# Fitting a nanobody to a NifU-like protein

On the target, a NifU-like protein from the Parcubacteria group, the nanobody covers a loop and the helices on either side of it. This surface mixes hydrophobic side chains with acidic and basic ones, and the loop offers backbone groups for hydrogen bonding.

Target sequence: MNIYAQNILNHYQCPRHRGEMPAADASGRELNRSCGDEMTVYVKIKDGLVSAISFTGKGCAISTAAISILSEELIGLSKNEILKMDIDDIRKLLGIEISWRREKCALIGLRALQGALRSLGSDKL

Starting nanobody sequence: QVQLVESGGALVQPGGSLRLSCAASGFTVRGNLTRWYRQAPGKEREWVAGMFRSGILTSYEDSVKGRFTISRDDARNTVYLQMNSLKPEDTAVYYCNVLYGEHYWGQGTQVTVSS

Here is the predicted structure of the unmutated complex.
């Protein structure tokens, strides 16, 4: 098993920051009908920067590993930095090819996070 | 003590290229968010580019996307900004920033794009 597949399996079996977030500043929920995945992502903001990320829901190995990796990678980033992200960023983080059929699954956590951040508006920068 | 020292700023013609360096000491750039900002005369400091914690992902302000590239050399403990297709609007003092508990800044390096 190559190093990328090992990293995905590790994040799938031991997801970082899985759980509800008491007193979250925002949350976002996404459902992918193609793969049946559903995720809710919670965020806290401090001084205009993301200070905590957690998630709940059900996902495949790729979708779970993606949000698990993101929950560590994105701490300290601004809303605008995160809103610019897309599938190419997920592909880079996972280190694998992602078929077009699986792109929505791979993105579910990111889209939920971006939705949460958009719900905050500009007054929570 | 944390210290950031920018270098590489110069006077260049429109369409030219420059590479800025940000040498870090007192901490390692590996695993930490690093960003470039710039400040033109009479304007507020603006974000230009960032490198995420892993060094795998980068992000850019829209006006520089496709022209500027942030990179990191963990062995040299240095962050770079490669600037291509420079425009007069890119004239500014460029600052390196690291979030390591709190924000740390360098002194800046002047980039001037003029014919």
């Amino acid at each position: 098993m190559n190093i990328y597949a090992q990293n995905i399996l590790n994040h799938y079996q031991c997801p970082r920051h899985r759980g509800e977030m008491p007193a979250a500043d925002a949350s976002g929920r996404e459902l992918n009908r193609s793969c049946g995945d559903e995720m809710t992502v919670y965020v806290k903001i401090k001084d205009g920067l993301v200070s905590a990320i957690s998630f709940t829901g059900k996902g495949c190995a790729i979708s779970t590993a993606a949000i698990s990796i993101l929950s560590e990678e994105l701490i300290g980033l601004s809303k605008n930095e995160i809103l610019k992200m897309d599938i190419d960023d997920i592909r880079k983080l996972l280190g694998i090819e992602i078929s077009w059929r699986r792109e929505k699954c791979a993105l579910i956590g990111l889209r939920a996070l971006q939705g949460a951040l958009r719900s905050l508006g500009s007054d929570k920068l | 003590q944390v210290q950031l020292v920018e270098s590489g700023g110069a006077l260049v013609q429109p369409g030219g290229s420059l590479r800025l360096s940000c040498a870090a000491s007192g901490f390692t750039v590996r695993g930490n968010l690093t960003r470039w900002y710039r400040q033109a005369p009479g304007k507020e400091r603006e974000w230009v580019a960032g490198m995420f914690r892993s060094g795998i992902l980068t992000s850019y302000e829209d006006s520089v996307k496709g022209r500027f590239t942030i990179s990191r050399d963990d062995a040299r403990n240095t962050v770079y900004l490669q600037m291509n297709s420079l425009k007069p609007e890119d004239t500014a003092v460029y600052y390196c920033n690291v979030l390591y508990g709190e924000h740390y800044w360098g002194q800046g390096t002047q980039v001037t794009v003029s014919s």

All structures and outcomes here are computed predictions about the interface, not measurements.

At the start, the binder's CDR1 meets target G76, L77 and E81, its CDR2 reaches from target E73 across to K92 and L93, and its CDR3 touches target G76. Each round alters the running best, initially this starting design.

## Round 1: S54Y and S59G

Binder S54 hydrogen-bonds to target E73 through both backbone and side chain, while binder S59 grazes target E81. Following S54Y and S59G, the binder is predicted to bind much more weakly. No reliable pose emerges, and the pair is dropped. Losing serine's short hydrogen bond may matter, but the two effects cannot be separated.

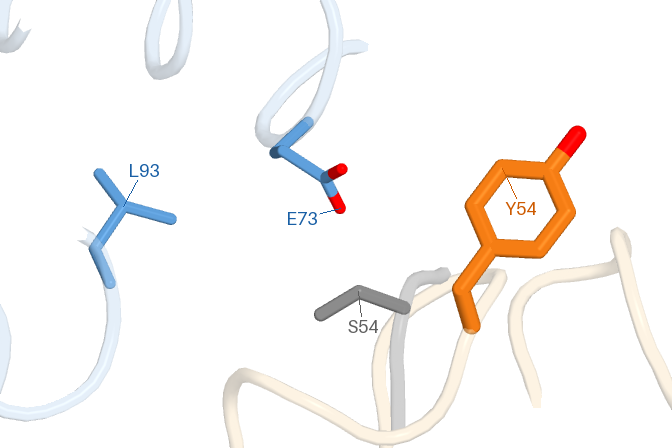
S54Y beside target E73 and L93, with the old side chain gray, the new one orange and target residues blue. Here and below, any dashes link polar atoms that lie close in one sampled model; the discussion ignores those that don't recur across predictions.

## Round 2: L99Y and G101D

In CDR3, L99 rests on target G76, and binder G101 has no lasting contact. Next to the running best, the variant with L99Y and G101D is predicted to bind better. Y99 keeps target G76 and also reaches L49, whereas binder D101 finds no steady partner. The larger ring plausibly covers more hydrophobic surface, although neither change is tested alone. Both are carried forward.

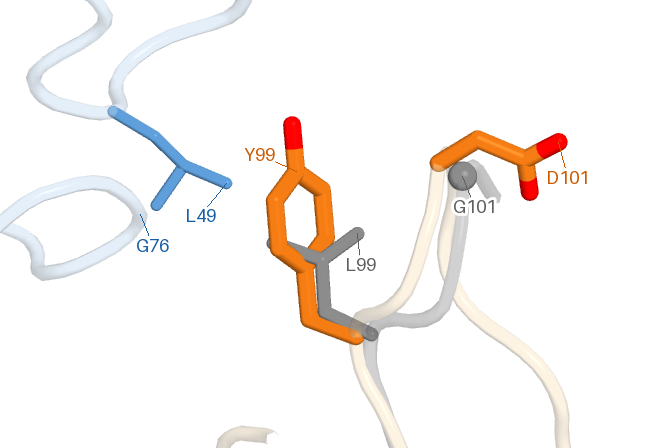
L99Y and G101D with target L49 and G76.

## Round 3: L57Y

L57, in CDR2, packs against target D89, K92 and L93. Applied to this binder, L57Y is predicted to be highly detrimental to binding. The variant cannot be placed with confidence, perhaps because a rigid ring is too bulky against this helix. Leucine stays.

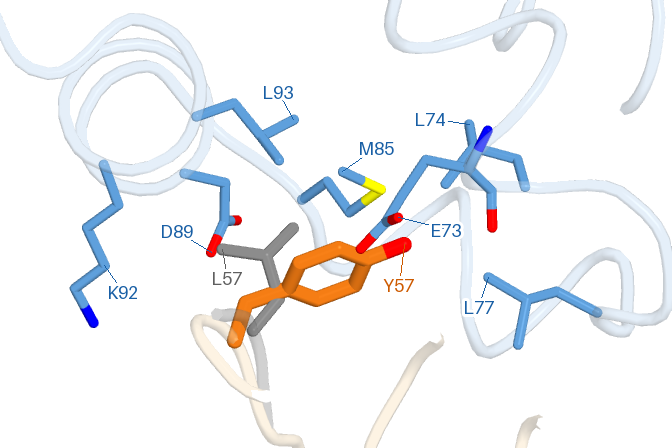
L57Y laid onto the earlier design's pose, with target E73, M85, D89, K92 and L93.

## Round 4: S54G and S59V

Binder S54 hydrogen-bonds to target E73, and binder S59 now brushes target K84. Following S54G and S59V, predicted binding is much weaker. The pose is uncertain, and neither change is kept. Glycine removes the hydroxyl and may loosen CDR2, though the valine could also contribute.

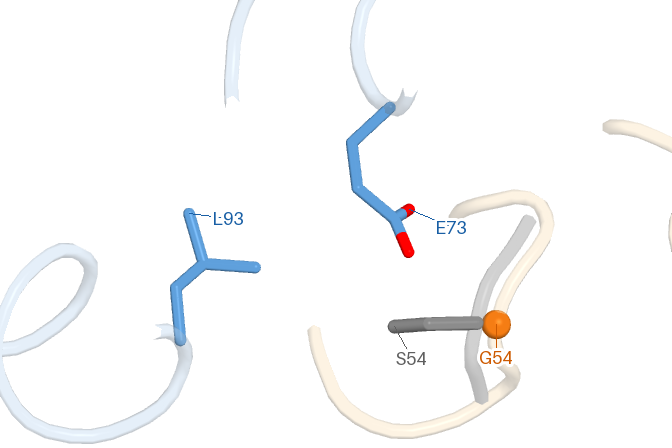
S54G with target E73 and L93.

## Round 5: L57P

Proline replaces the binder leucine that lies against target D89, K92 and L93. Next to the running best, the L57P variant is expected to bind far worse. It yields no dependable complex and is set aside. Proline lacks a backbone NH and restricts the chain's geometry, so it may distort CDR2.

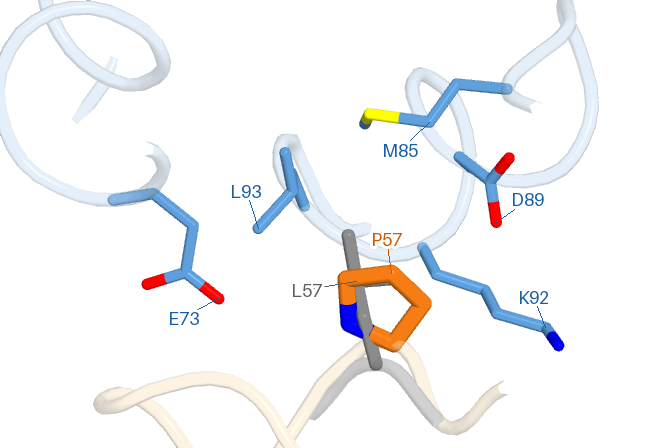
L57P overlaid on the earlier pose, near target D89, K92 and L93.

## Round 6: F52E

F52, in CDR2, sits on target E73, L74, L77 and M85. F52E is predicted to be severely detrimental to binding. No convincing pose remains. A likely reason is that glutamate brings a negative charge to a mostly hydrophobic patch beside the target's acidic E73. Phenylalanine is retained.

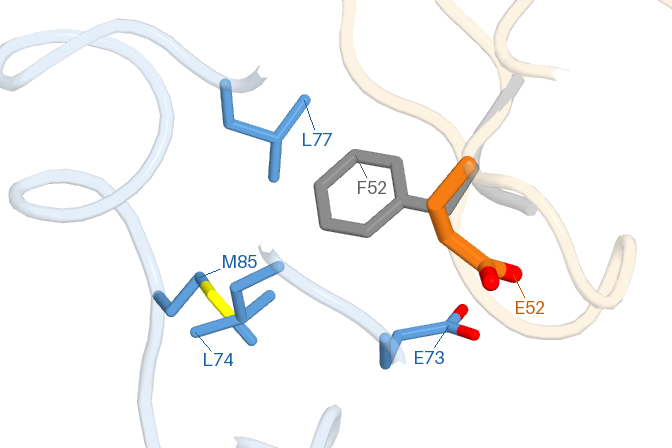
F52E laid onto the earlier pose, with target E73, L74, L77 and M85.

## Round 7: S54H and I56V

Binder S54 hydrogen-bonds to target E73, and binder I56 leans on target K92 and L93. Following S54H and I56V, the binder is expected to bind much more weakly. Its placement is unresolved, and both changes are discarded. Histidine may not reproduce serine's bonding geometry, valine may reach too short a distance, or both.

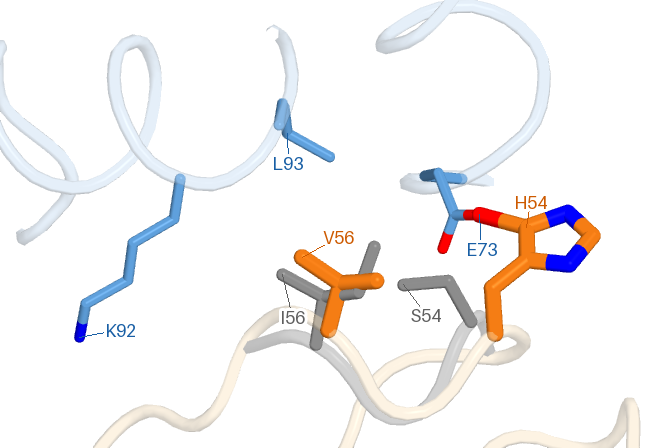
S54H and I56V with target E73, K92 and L93.

## Round 8: L33F

L33, in CDR1, contacts the target loop at G76 and L77. Next to the running best, the L33F variant is modelled as binding far worse. There is no trustworthy pose to inspect, but the space against the loop may be too tight for a phenyl ring. The running best stands.

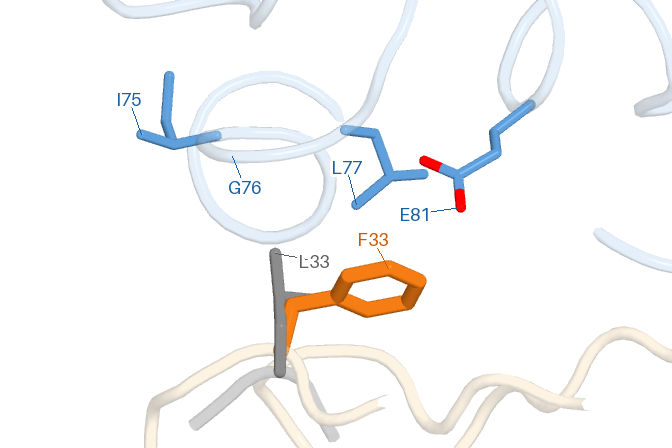
L33F with target I75, G76, L77 and E81.

## Round 9: F52L

The ring of binder F52 spans target E73, L74, L77 and M85. Applied to this binder, F52L is predicted to be detrimental to binding. Leucine still meets target E73 and L77 but loses L74 and M85. Hydrophobicity alone seems insufficient without the ring's breadth, and the change is dropped.

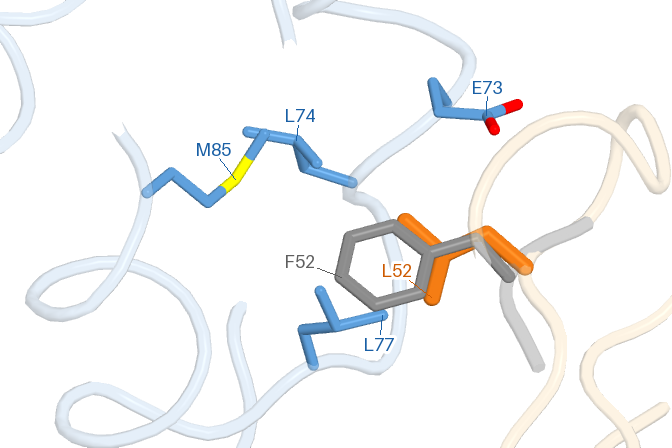
F52L with target E73, L74, L77 and M85.

## Round 10: F52Y

This change adds a hydroxyl to the same binder ring, which covers target E73, L74, L77 and M85. Following F52Y, computed binding is weaker. Like leucine, tyrosine keeps target E73 and L77 while losing L74 and M85. The hydroxyl may be hard to accommodate among nonpolar groups, shifting the ring. F52 stays.

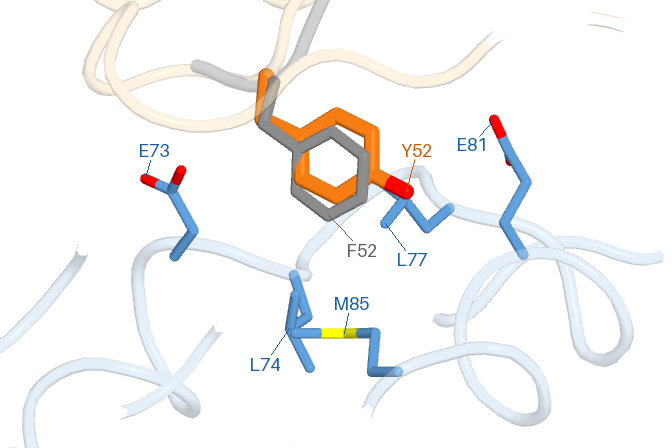
F52Y with target E73, L74, L77, E81 and M85.

## Round 11: L33N

Binder L33, which touches target G76 and L77, becomes a polar residue of similar size. Next to the running best, the L33N variant is predicted to bind better. N33 keeps target L77 and hydrogen-bonds to the backbone of target I75, suggesting that a compact amide suits this loop by satisfying a backbone group.

Elsewhere, binder W47 gains packing against target K84, and binder D62 recovers a salt bridge to that lysine seen in the starting design. Binder Y99 leaves target G76 and hydrogen-bonds to target D47. These shifts may also help, and L33N joins the running best.

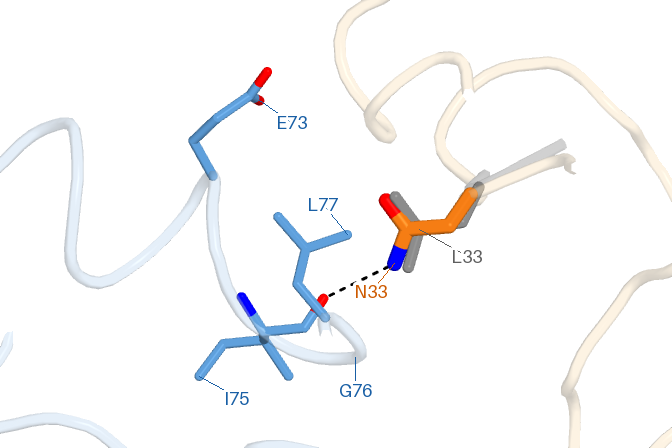
L33N with target E73, I75, G76 and L77.

## Round 12: R53S and Y99S

Binder R53 lies against target E73 and hydrogen-bonds to the target's I75 backbone. Binder Y99 hydrogen-bonds to target D47 and packs against it and L49. Together, R53S and Y99S are predicted to be strongly detrimental to binding. No reliable pose is found, and the pair is rejected. Serine is probably too short to preserve these contacts, but either change could dominate.

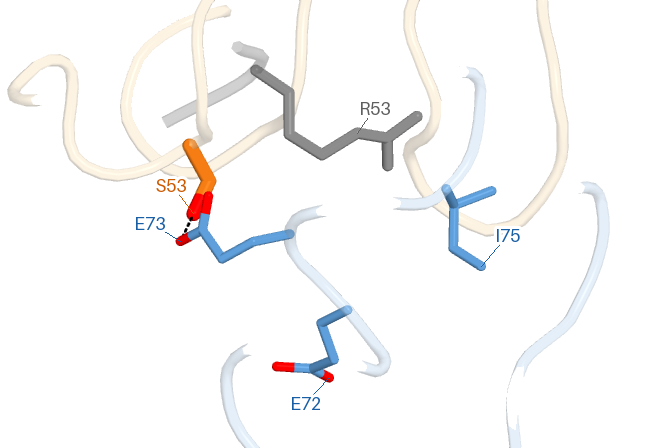
R53S with target E72, E73 and I75.

## Round 13: L57T and Y99E

Binder L57 contacts target D89, K92 and L93, while binder Y99 engages target D47 and L49. Following L57T and Y99E, the binder is predicted to bind much more weakly. The arrangement of the complex is uncertain. Threonine adds polarity at a packing site, and glutamate may repel target D47, so either could be responsible. Neither is kept.

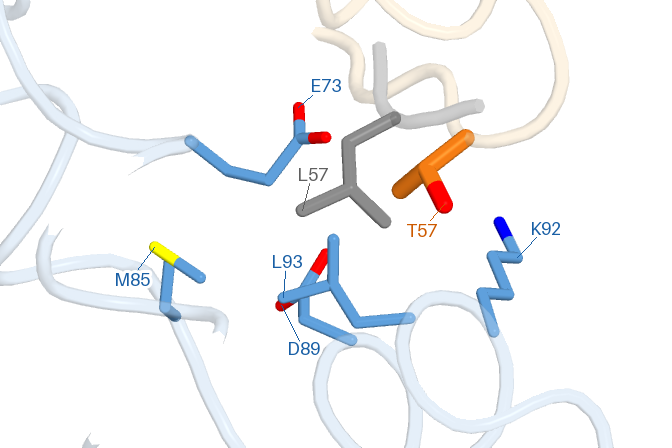
L57T with target E73, M85, D89, K92 and L93.

## Round 14: I56M

I56, in CDR2, rests on target K92 and L93. Next to the running best, the I56M variant is expected to bind far worse. Methionine only skims target K92 and loses L93, and binder W47 loses its packing against target K84. A flexible, unbranched chain apparently cannot replace isoleucine's compact bulk, so I56 remains.

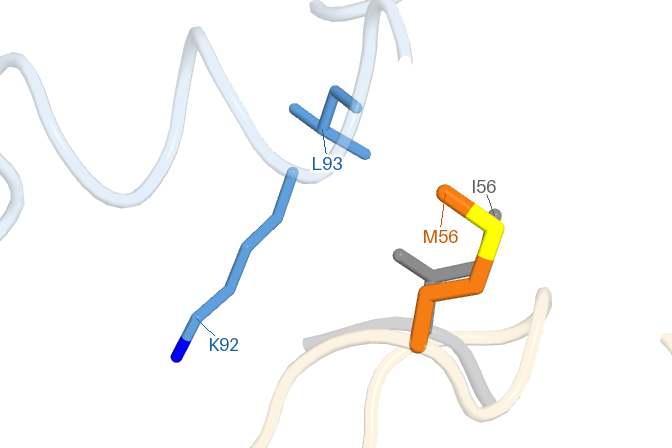
I56M with target K92 and L93.

## Round 15: I56R

Arginine replaces the same binder isoleucine against target K92 and L93. Applied to this binder, I56R is predicted to be highly detrimental to binding. Only a glancing contact with target K92 survives. Lost hydrophobic packing is a likely cause, as with methionine, and positive charge near the lysine may add to the cost. The change is dropped.

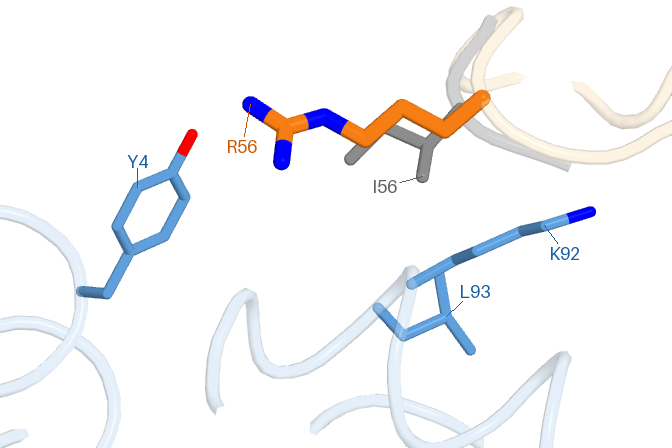
I56R with target Y4, K92 and L93.

## Round 16: I56F and L57P

Binder I56 and L57 together cover target D89, K92 and L93. Following I56F and L57P, modelled binding is much weaker. The variant has no dependable pose and is discarded. Proline alone has a similar effect in round 5, so this says little about phenylalanine at position 56.

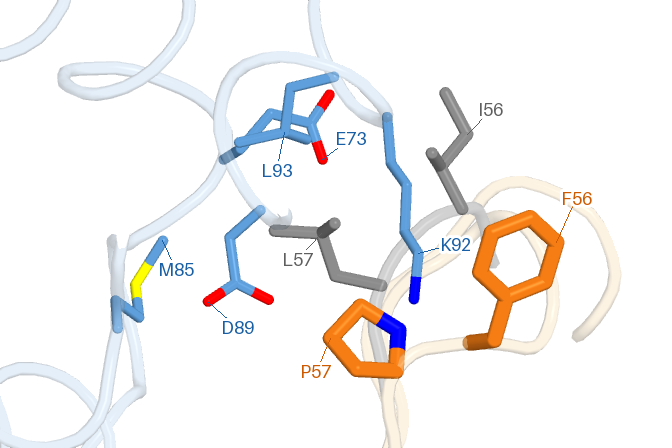
I56F and L57P with target E73, M85, D89, K92 and L93.

## Round 17: L57V

Binder L57, against target D89, K92 and L93, becomes a shorter hydrophobic residue. Next to the running best, the L57V variant is predicted to bind better. Valine keeps target D89 and L93 and gives up K92, so the contacts alone do not explain the gain. Its branching close to the backbone may steady the local conformation. The change is kept.

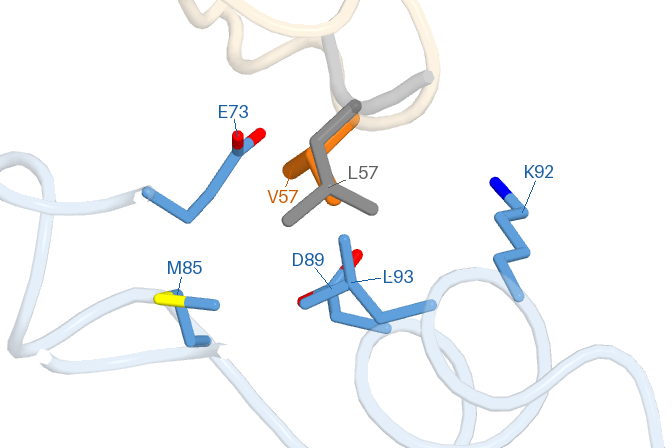
L57V with target E73, M85, D89, K92 and L93.

## The design with L33N, L57V, L99Y and G101D

The best design overall carries these four changes. It is predicted to bind far better than the starting nanobody, and its interface is modelled with confidence.

Final sequence: QVQLVESGGALVQPGGSLRLSCAASGFTVRGNNTRWYRQAPGKEREWVAGMFRSGIVTSYEDSVKGRFTISRDDARNTVYLQMNSLKPEDTAVYYCNVYYDEHYWGQGTQVTVSS

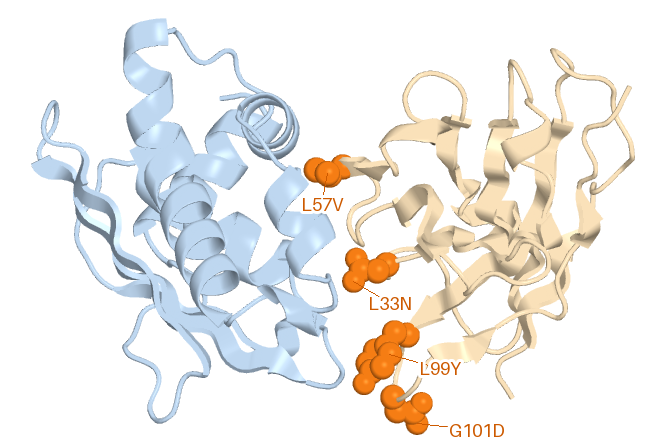
The whole final complex, with the target pale blue, the binder pale orange and side chains that differ from the start as orange spheres.

## What this target wants from a binder

The predictions favor closely fitted hydrophobic side chains in CDR2: phenylalanine at 52 over target L74, L77 and M85, isoleucine at 56 against target K92 and L93, and valine at 57 against target D89 and L93.

Around these, they favor polar partners. Asparagine at binder position 33 bonds to the target's I75 backbone. Binder R53 also bonds to that backbone, S54 to target E73, and Y99 to target D47 while covering L49, although the evidence for these three comes from paired changes. Binder R35 and D62 form salt bridges with target E81 and K84 respectively, and binder W47 touches both, but these positions are untested.

The predictions disfavor leucine, tyrosine or glutamate at binder position 52, long flexible chains at 56, tyrosine or proline at 57, and phenylalanine at 33. On this surface, they generally reward matching shape and hydrogen bonding over added bulk.